Researcher: The target is a bacterial transcription regulator PadR N-terminal domain-containing protein.

Target sequence: MCDIKSCGCHDHHLKIEGFIVPCILFLLDEKPAHGYELMEKLNSLAFVEMPPDPSMVYRHLRHLEKEGQVKSKLEPGSGGPARKVYSMTADGKEYLHLWAAKISSRLSVLQKFLDAYEKKYGADEN

Starting binder: SEEEKREEIREILKDIFDAIEALTDLIEELEEEGEGAEEIIKRLKSIEKELKEIAMYLMSQLQ

Modelled complex:
């Protein structure tokens, strides 16, 4: 518990890359999308503060497809090349729910820390 | 017109994102195979980086 926590864990816990996965699944549950449409929708989400790196998003889509959470098919383009259309699978929806539970659990832990911090430092002059 | 120019930029952006998607897929496939492709992967990543920079520039023009 304590020893492993003190070894090189800080920046990994704050990476936005891990949060992008549930965002992708969230948007695909709404409707199937091309990669570029997904990029636009991700950039417009209120809880995504920075434009995501397209390469990162496409890597996640590739991995989600390999794991069976997302599927794709080529649709013919009118006047252009065929484009992949991504959609969420039933396994993907289950994975999204697991992500939501994990986020909720993590949020609870973070709130406990902030409560302890506030008890120690925020009630100034007590 | 400005609306026509914006629509042209959006179409170019769609094509650029399609290219980035294809490059990402190819790079990932080559990395999974592991050996003998390090120089090709390096060059593909460089091209992908430049495409991302162009996309960022074009997105700034939509303001």
């Amino acid at each position: 518990m304590c020893d492993i926590k003190s070894c090189g864990c800080h920046d990994h816990h704050l990476k936005i890359e891990g949060f992008i996965v549930p965002c992708i699944l969230f948007l695909l549950d709404e409707k199937p999308a091309h990669g570029y449409e997904l990029m636009e929708k991700l950039n417009s989400l209120a809880f995504v503060e920075m434009p995501p790196d397209p390469s990162m998003v496409y890597r996640h889509l590739r991995h989600l497809e390999k794991e069976g959470q997302v599927k794709s098919k080529l649709e013919p383009g009118s006047g252009g090349p065929a484009r992949k259309v991504y959609s969420m699978t039933a396994d993907g929806k289950e994975y999204l729910h697991l992500w939501a539970a994990k986020i909720s659990s993590r949020l609870s832990v973070l709130q406990k820390f902030l409560d302890a911090y506030e008890k120690k430092y925020g009630a100034d002059e007590n | 017109s400005e609306e026509e120019k914006r629509e042209e930029i959006r179409e170019i952006l769609k094509d650029i994102f399609d290219a980035i998607e294809a490059l990402t897929d190819l790079i990932e496939e080559l990395e999974e195979e592991g050996e003998g492709a390090e120089e090709i992967i390096k060059r593909l990543k460089s091209i992908e980086k430049e495409l991302k920079e162009i996309a960022m520039y074009l997105m700034s023009q939509l303001q």

All structures and changes in binding here are predictions, not measurements.

What do F17→Y and E29→D do in the binder?

Modeller: They are predicted to strengthen binding, and this variant becomes the baseline. Y17 keeps phenylalanine's contacts with target Y36, M39 and P54 and adds a backbone hydrogen bond with Y58. Binder D29 forms a salt bridge with target R62, which E29 only grazed. Either substitution could be responsible.

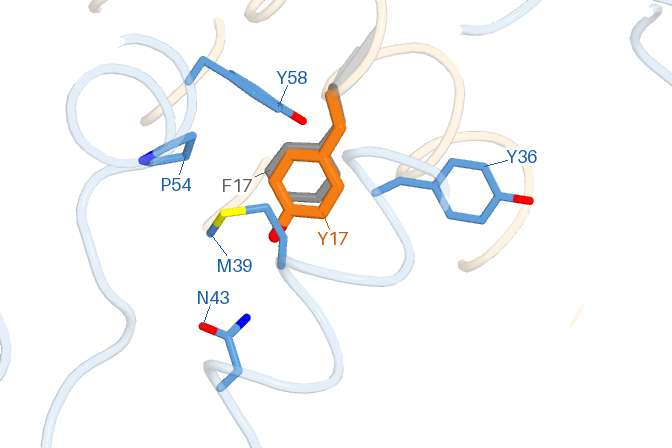
F17→Y beside target Y36, M39, N43, P54 and Y58, with the old side chain gray, the new orange and target residues blue. Each close-up shows one of several predicted models, with close polar atoms joined by dashes; the text goes by what most predictions agree on, which may be fewer bonds.

Researcher: What about K45→E, on the second helix?

Modeller: Predicted binding hardly changes, so K45 stays. Neither side chain has a lasting contact with the target.

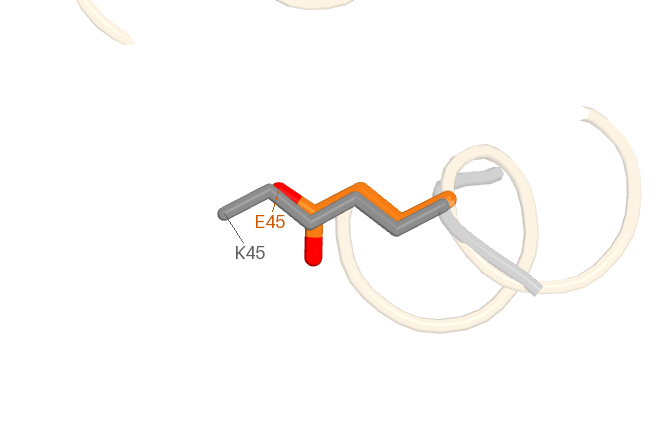
K45→E, with no target residue near enough to draw.

Researcher: And Y17→Q with E28→N?

Modeller: That is expected to hurt greatly, and no reliable bound arrangement emerges. Losing the ring against target Y36, M39 and P54 may matter, as may losing the acid beside R59 and R62.

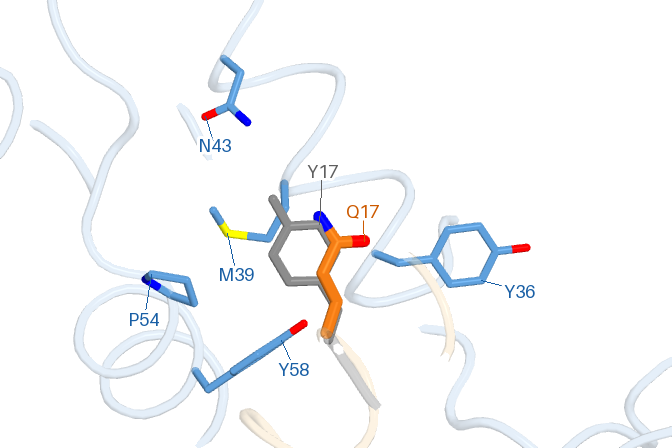
Y17→Q overlaid on the baseline pose, with target Y36, M39 and P54.

Researcher: How do D18→S, E28→D and D29→S fare?

Modeller: The modelled interaction gets weaker. Position 18 trades its salt bridge with target R83 for a hydrogen bond, and positions 25 and 29 lose theirs with target R62. Binder D28 gains one with target R59, apparently too little compensation.

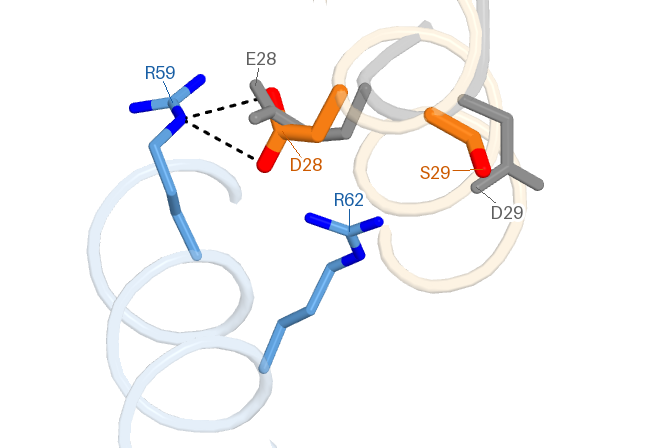
E28→D and D29→S near target R59 and R62.

Researcher: Suppose Y17→W, D25→Q and M56→F come together?

Modeller: Binding is predicted to weaken sharply. Tryptophan loses contact with target M39, and neutral glutamine gives up salt bridges to target R62 and K84. Binder F56 reaches target P54 as well as P51, but the effects cannot be separated.

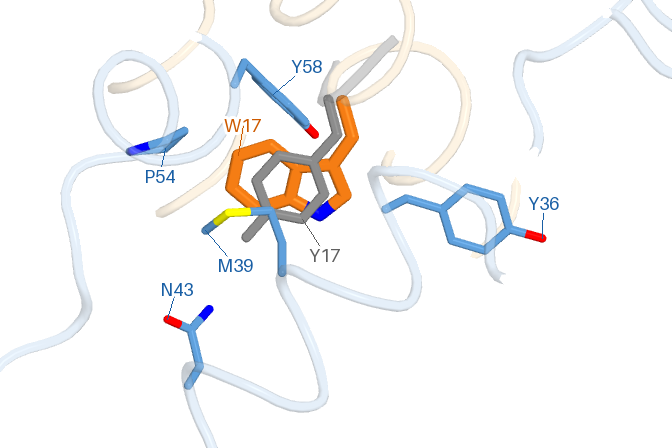
Y17→W among target Y36, M39 and P54.

Researcher: What happens with D15→N and E21→L?

Modeller: They are expected to hurt. Asparagine reduces a salt bridge with target R83 to a hydrogen bond. Leucine still rests against target Y58 but cannot hydrogen-bond to Y86 as glutamate did. Both polar losses may contribute.

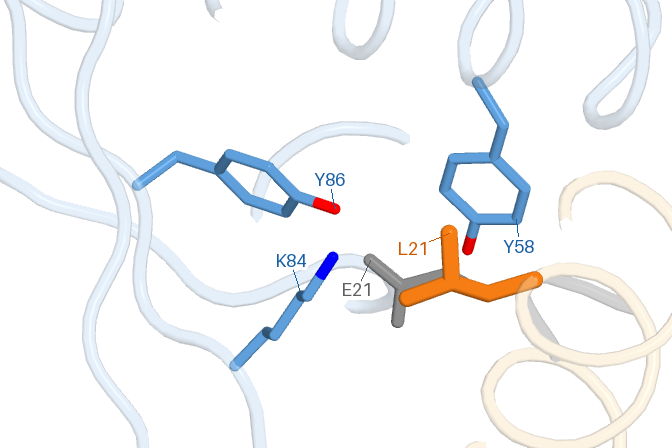
E21→L beside target Y58, K84 and Y86.

Researcher: And K14→R, E21→D and T24→S?

Modeller: The modelled interaction gets much weaker. R14 puts its positive charge near target R83, and S24 exchanges packing against target Y58 and R59 for a hydrogen bond to R62. Binder D21 keeps its bond to target Y86 and pairs with R62, while binder D25 loses target K84. Even conservative substitutions can rearrange a charged network.

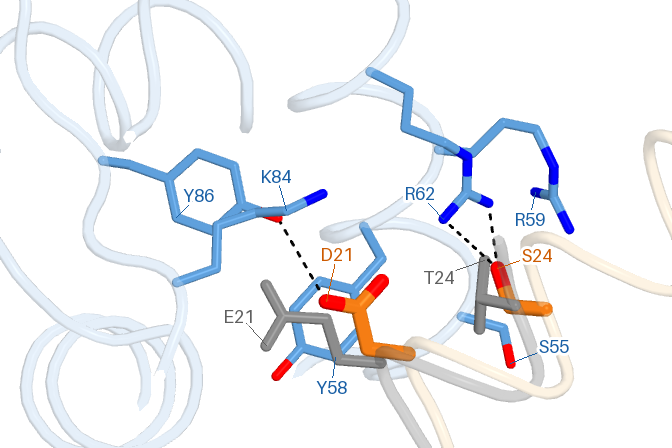
E21→D and T24→S with target Y58, R59, R62, K84 and Y86.

Researcher: What does M56→F do alone?

Modeller: It leaves predicted binding about level and is not kept. Either hydrophobic side chain lies against target P51.

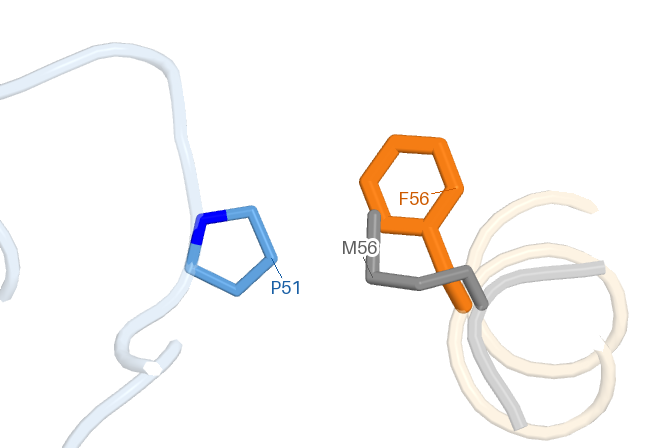
M56→F next to target P51.

Researcher: And T24→V, E31→K and M56→F together?

Modeller: The modelled interaction gets stronger, and all three enter the baseline. Valine replaces threonine's hydroxyl with a methyl, keeping contact with target Y58 and R59 and adding S55. Position 56 shifts from target P51 to P54. Binder K31 brings a like charge near target R59, yet binder E28 and E48 both gain salt bridges to that arginine. Better packing and charge pairing are both plausible causes.

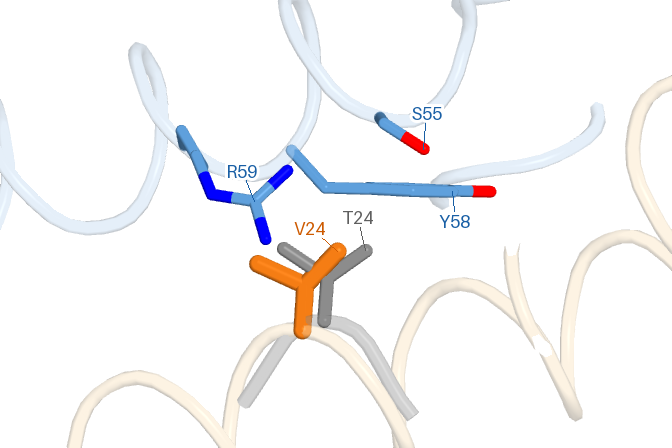
T24→V against target S55, Y58 and R59.

Researcher: How about E48→L?

Modeller: It is predicted to weaken binding severely, leaving no dependable pose. Glutamate hydrogen-bonded to target S55 and paired with R59. Leucine can do neither, which suggests these polar contacts help anchor the second helix.

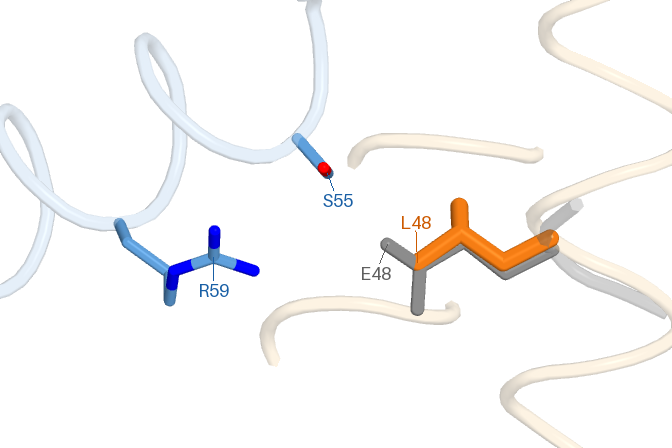
E48→L near target S55 and R59.

Researcher: What follows from D15→E and Y17→K?

Modeller: The pair is expected to hurt badly, and the binder cannot be placed with confidence. Position 15, previously paired with target R83, stays acidic. Putting a charge where the ring met target Y36, M39 and P54 seems the likelier cause, though it is not isolated.

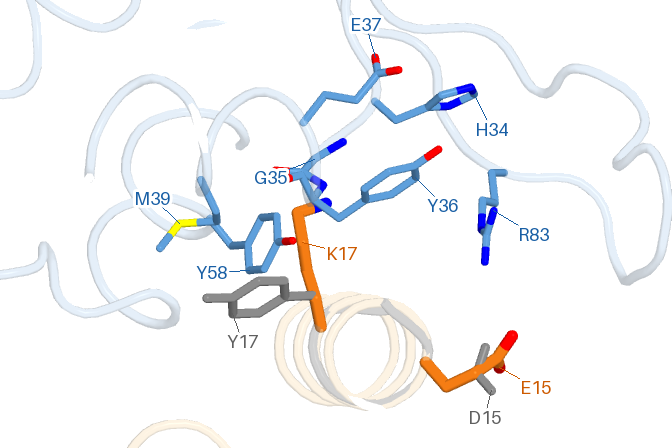
Y17→K and D15→E overlaid on the baseline pose, with target Y36, M39 and R83.

Researcher: And Y17→F with E48→I?

Modeller: Predicted binding is far weaker, with no trustworthy pose. Phenylalanine preserves the ring, whereas isoleucine, like leucine, cannot make glutamate's bonds to target S55 and R59. That points tentatively to position 48.

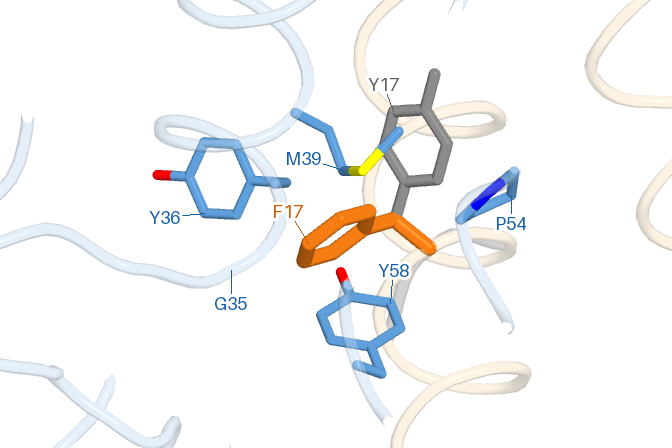
Y17→F overlaid on the baseline pose, with target Y36, M39, P54 and Y58.

Researcher: What about Y17→W with E21→N?

Modeller: The modelled interaction weakens greatly. Tryptophan still meets target Y36, M39 and P54, and asparagine still bonds to Y86, so local contacts explain little. Elsewhere, binder I20 loses target P54, and binder E28 and E48 lose their salt bridges to target R59, perhaps reflecting a shifted fit.

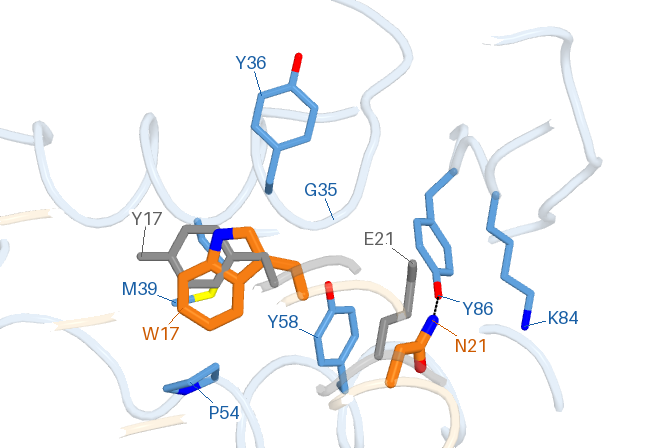
Y17→W and E21→N with target Y36, M39, P54, Y58 and Y86.

Researcher: How do I20→F, E21→S and K52→T compare with the baseline?

Modeller: They are predicted to weaken binding. F20 adds contact with target S55, but S21 no longer reaches target Y86, and T52 only brushes target D53 and P54, where lysine made firm contact. The losses seem to outweigh the gain.

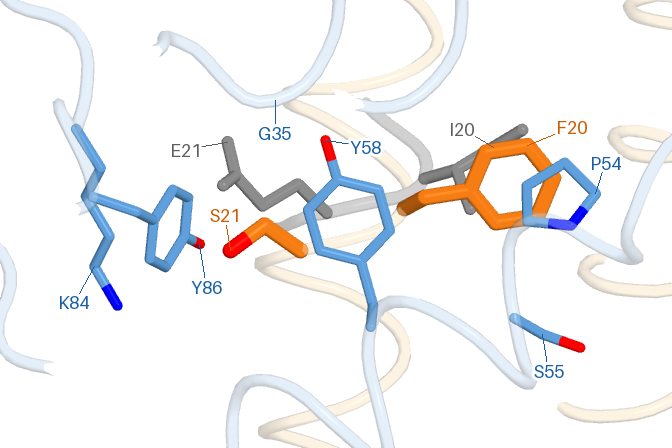
I20→F and E21→S beside target P54, S55, Y58 and Y86.

Researcher: And V24→A with E48→F?

Modeller: These are expected to hurt a great deal, and the bound arrangement becomes uncertain. Alanine offers less surface to target S55, Y58 and R59, while phenylalanine again removes the acid at 48. Both could contribute.

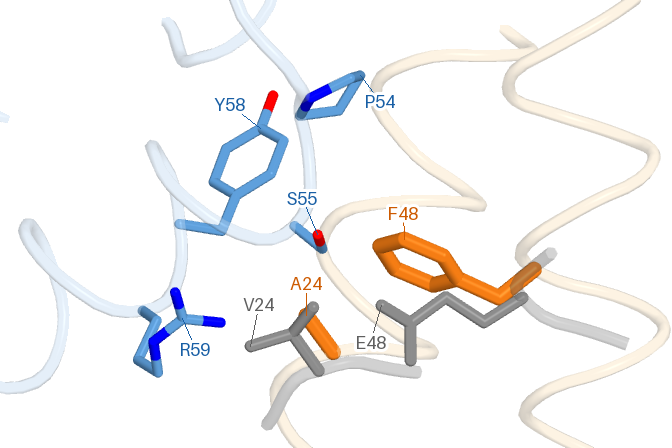
V24→A and E48→F near target S55, Y58 and R59.

Researcher: What if Y17→F, K31→E and F56→M restore the starting residues there?

Modeller: The modelled interaction is essentially unchanged, and the baseline stands. F17 retains the ring contacts with target Y36, M39 and P54, E31 removes the like charge near target R59, and M56 still touches target P54. This hints that V24 mattered in the earlier gain and that tyrosine's hydroxyl is dispensable.

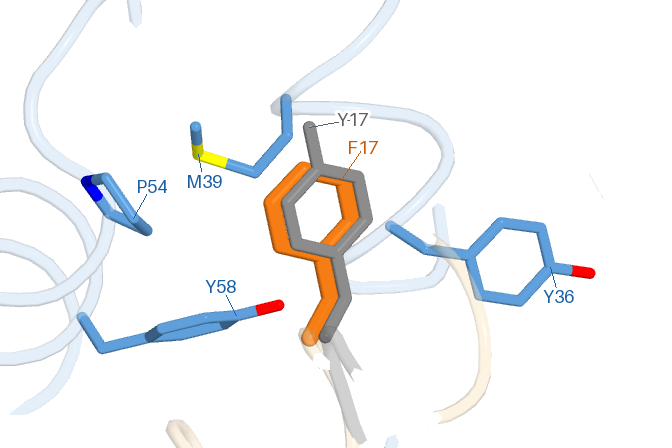
Y17→F among target Y36, M39, P54 and Y58.

Researcher: What does K52→N do?

Modeller: It is expected to help, and joins the baseline. Lysine lay along target D53, P54 and S55, forming a salt bridge with D53. Asparagine instead hydrogen-bonds to both the backbone and side chain of target S55, which binder I20 now touches too. A short amide probably fits here better than a long, flexible cation.

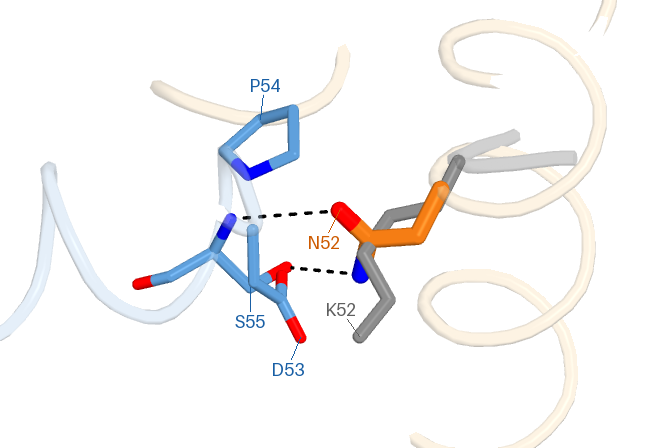
K52→N beside target D53, P54 and S55.

Researcher: And V24→L with F56→N?

Modeller: Binding is predicted to weaken markedly. Leucine touches the same target residues as valine, though its bulk may explain why binder E28 loses its salt bridge to target R59. Asparagine gives up phenylalanine's broad contact across target P51 to P54. Either could be costly.

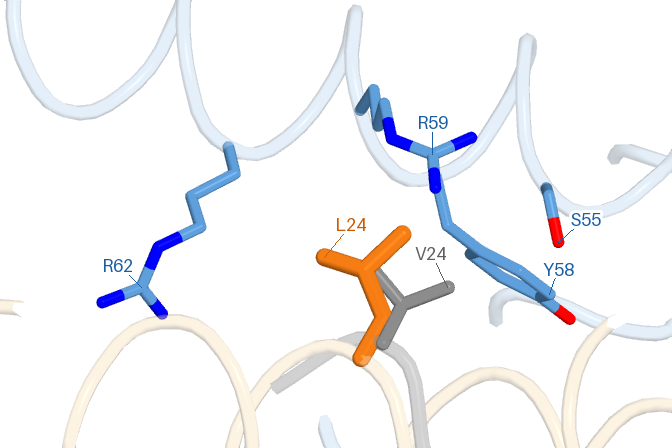
V24→L with target S55, Y58, R59 and R62.

Researcher: Which design is best overall?

Modeller: The one carrying F17→Y, T24→V, E29→D, E31→K, K52→N and M56→F, which is predicted to bind far better than the start.

Its sequence: SEEEKREEIREILKDIYDAIEALVDLIEDLKEEGEGAEEIIKRLKSIEKELNEIAFYLMSQLQ

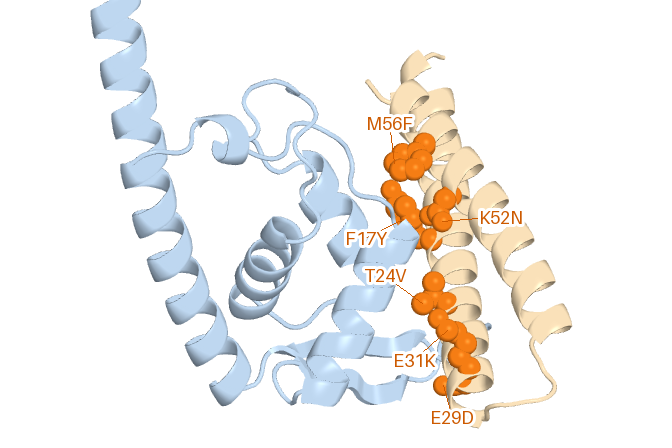
The final complex, with the target pale blue, the binder pale orange and side chains that differ from the start as orange spheres.

Researcher: So what does this target want from a binder?

Modeller: The predictions favor a snug hydrophobic centre: tyrosine or phenylalanine at 17 against target Y36, M39 and P54, with isoleucine at 20 and valine at 24 against target S55 and Y58. Phenylalanine or methionine at 56 suits the target's stretch from P51 to P54.

Around that centre, they favor acids at binder 18, 25, 28, 29 and 32, facing target R59, R62, K66, R83 and K84. They also favor glutamate at 21 for target Y86, glutamate at 48 for target S55 and R59, and asparagine at 52 for target S55. Single substitutions support the last two.

Avoid hydrophobic residues at 48. On the less direct evidence of combined substitutions, also avoid tryptophan or nonaromatic residues at 17, replacing E21, resizing V24, a small polar residue at 56, and removing the acids that meet the target's basic residues.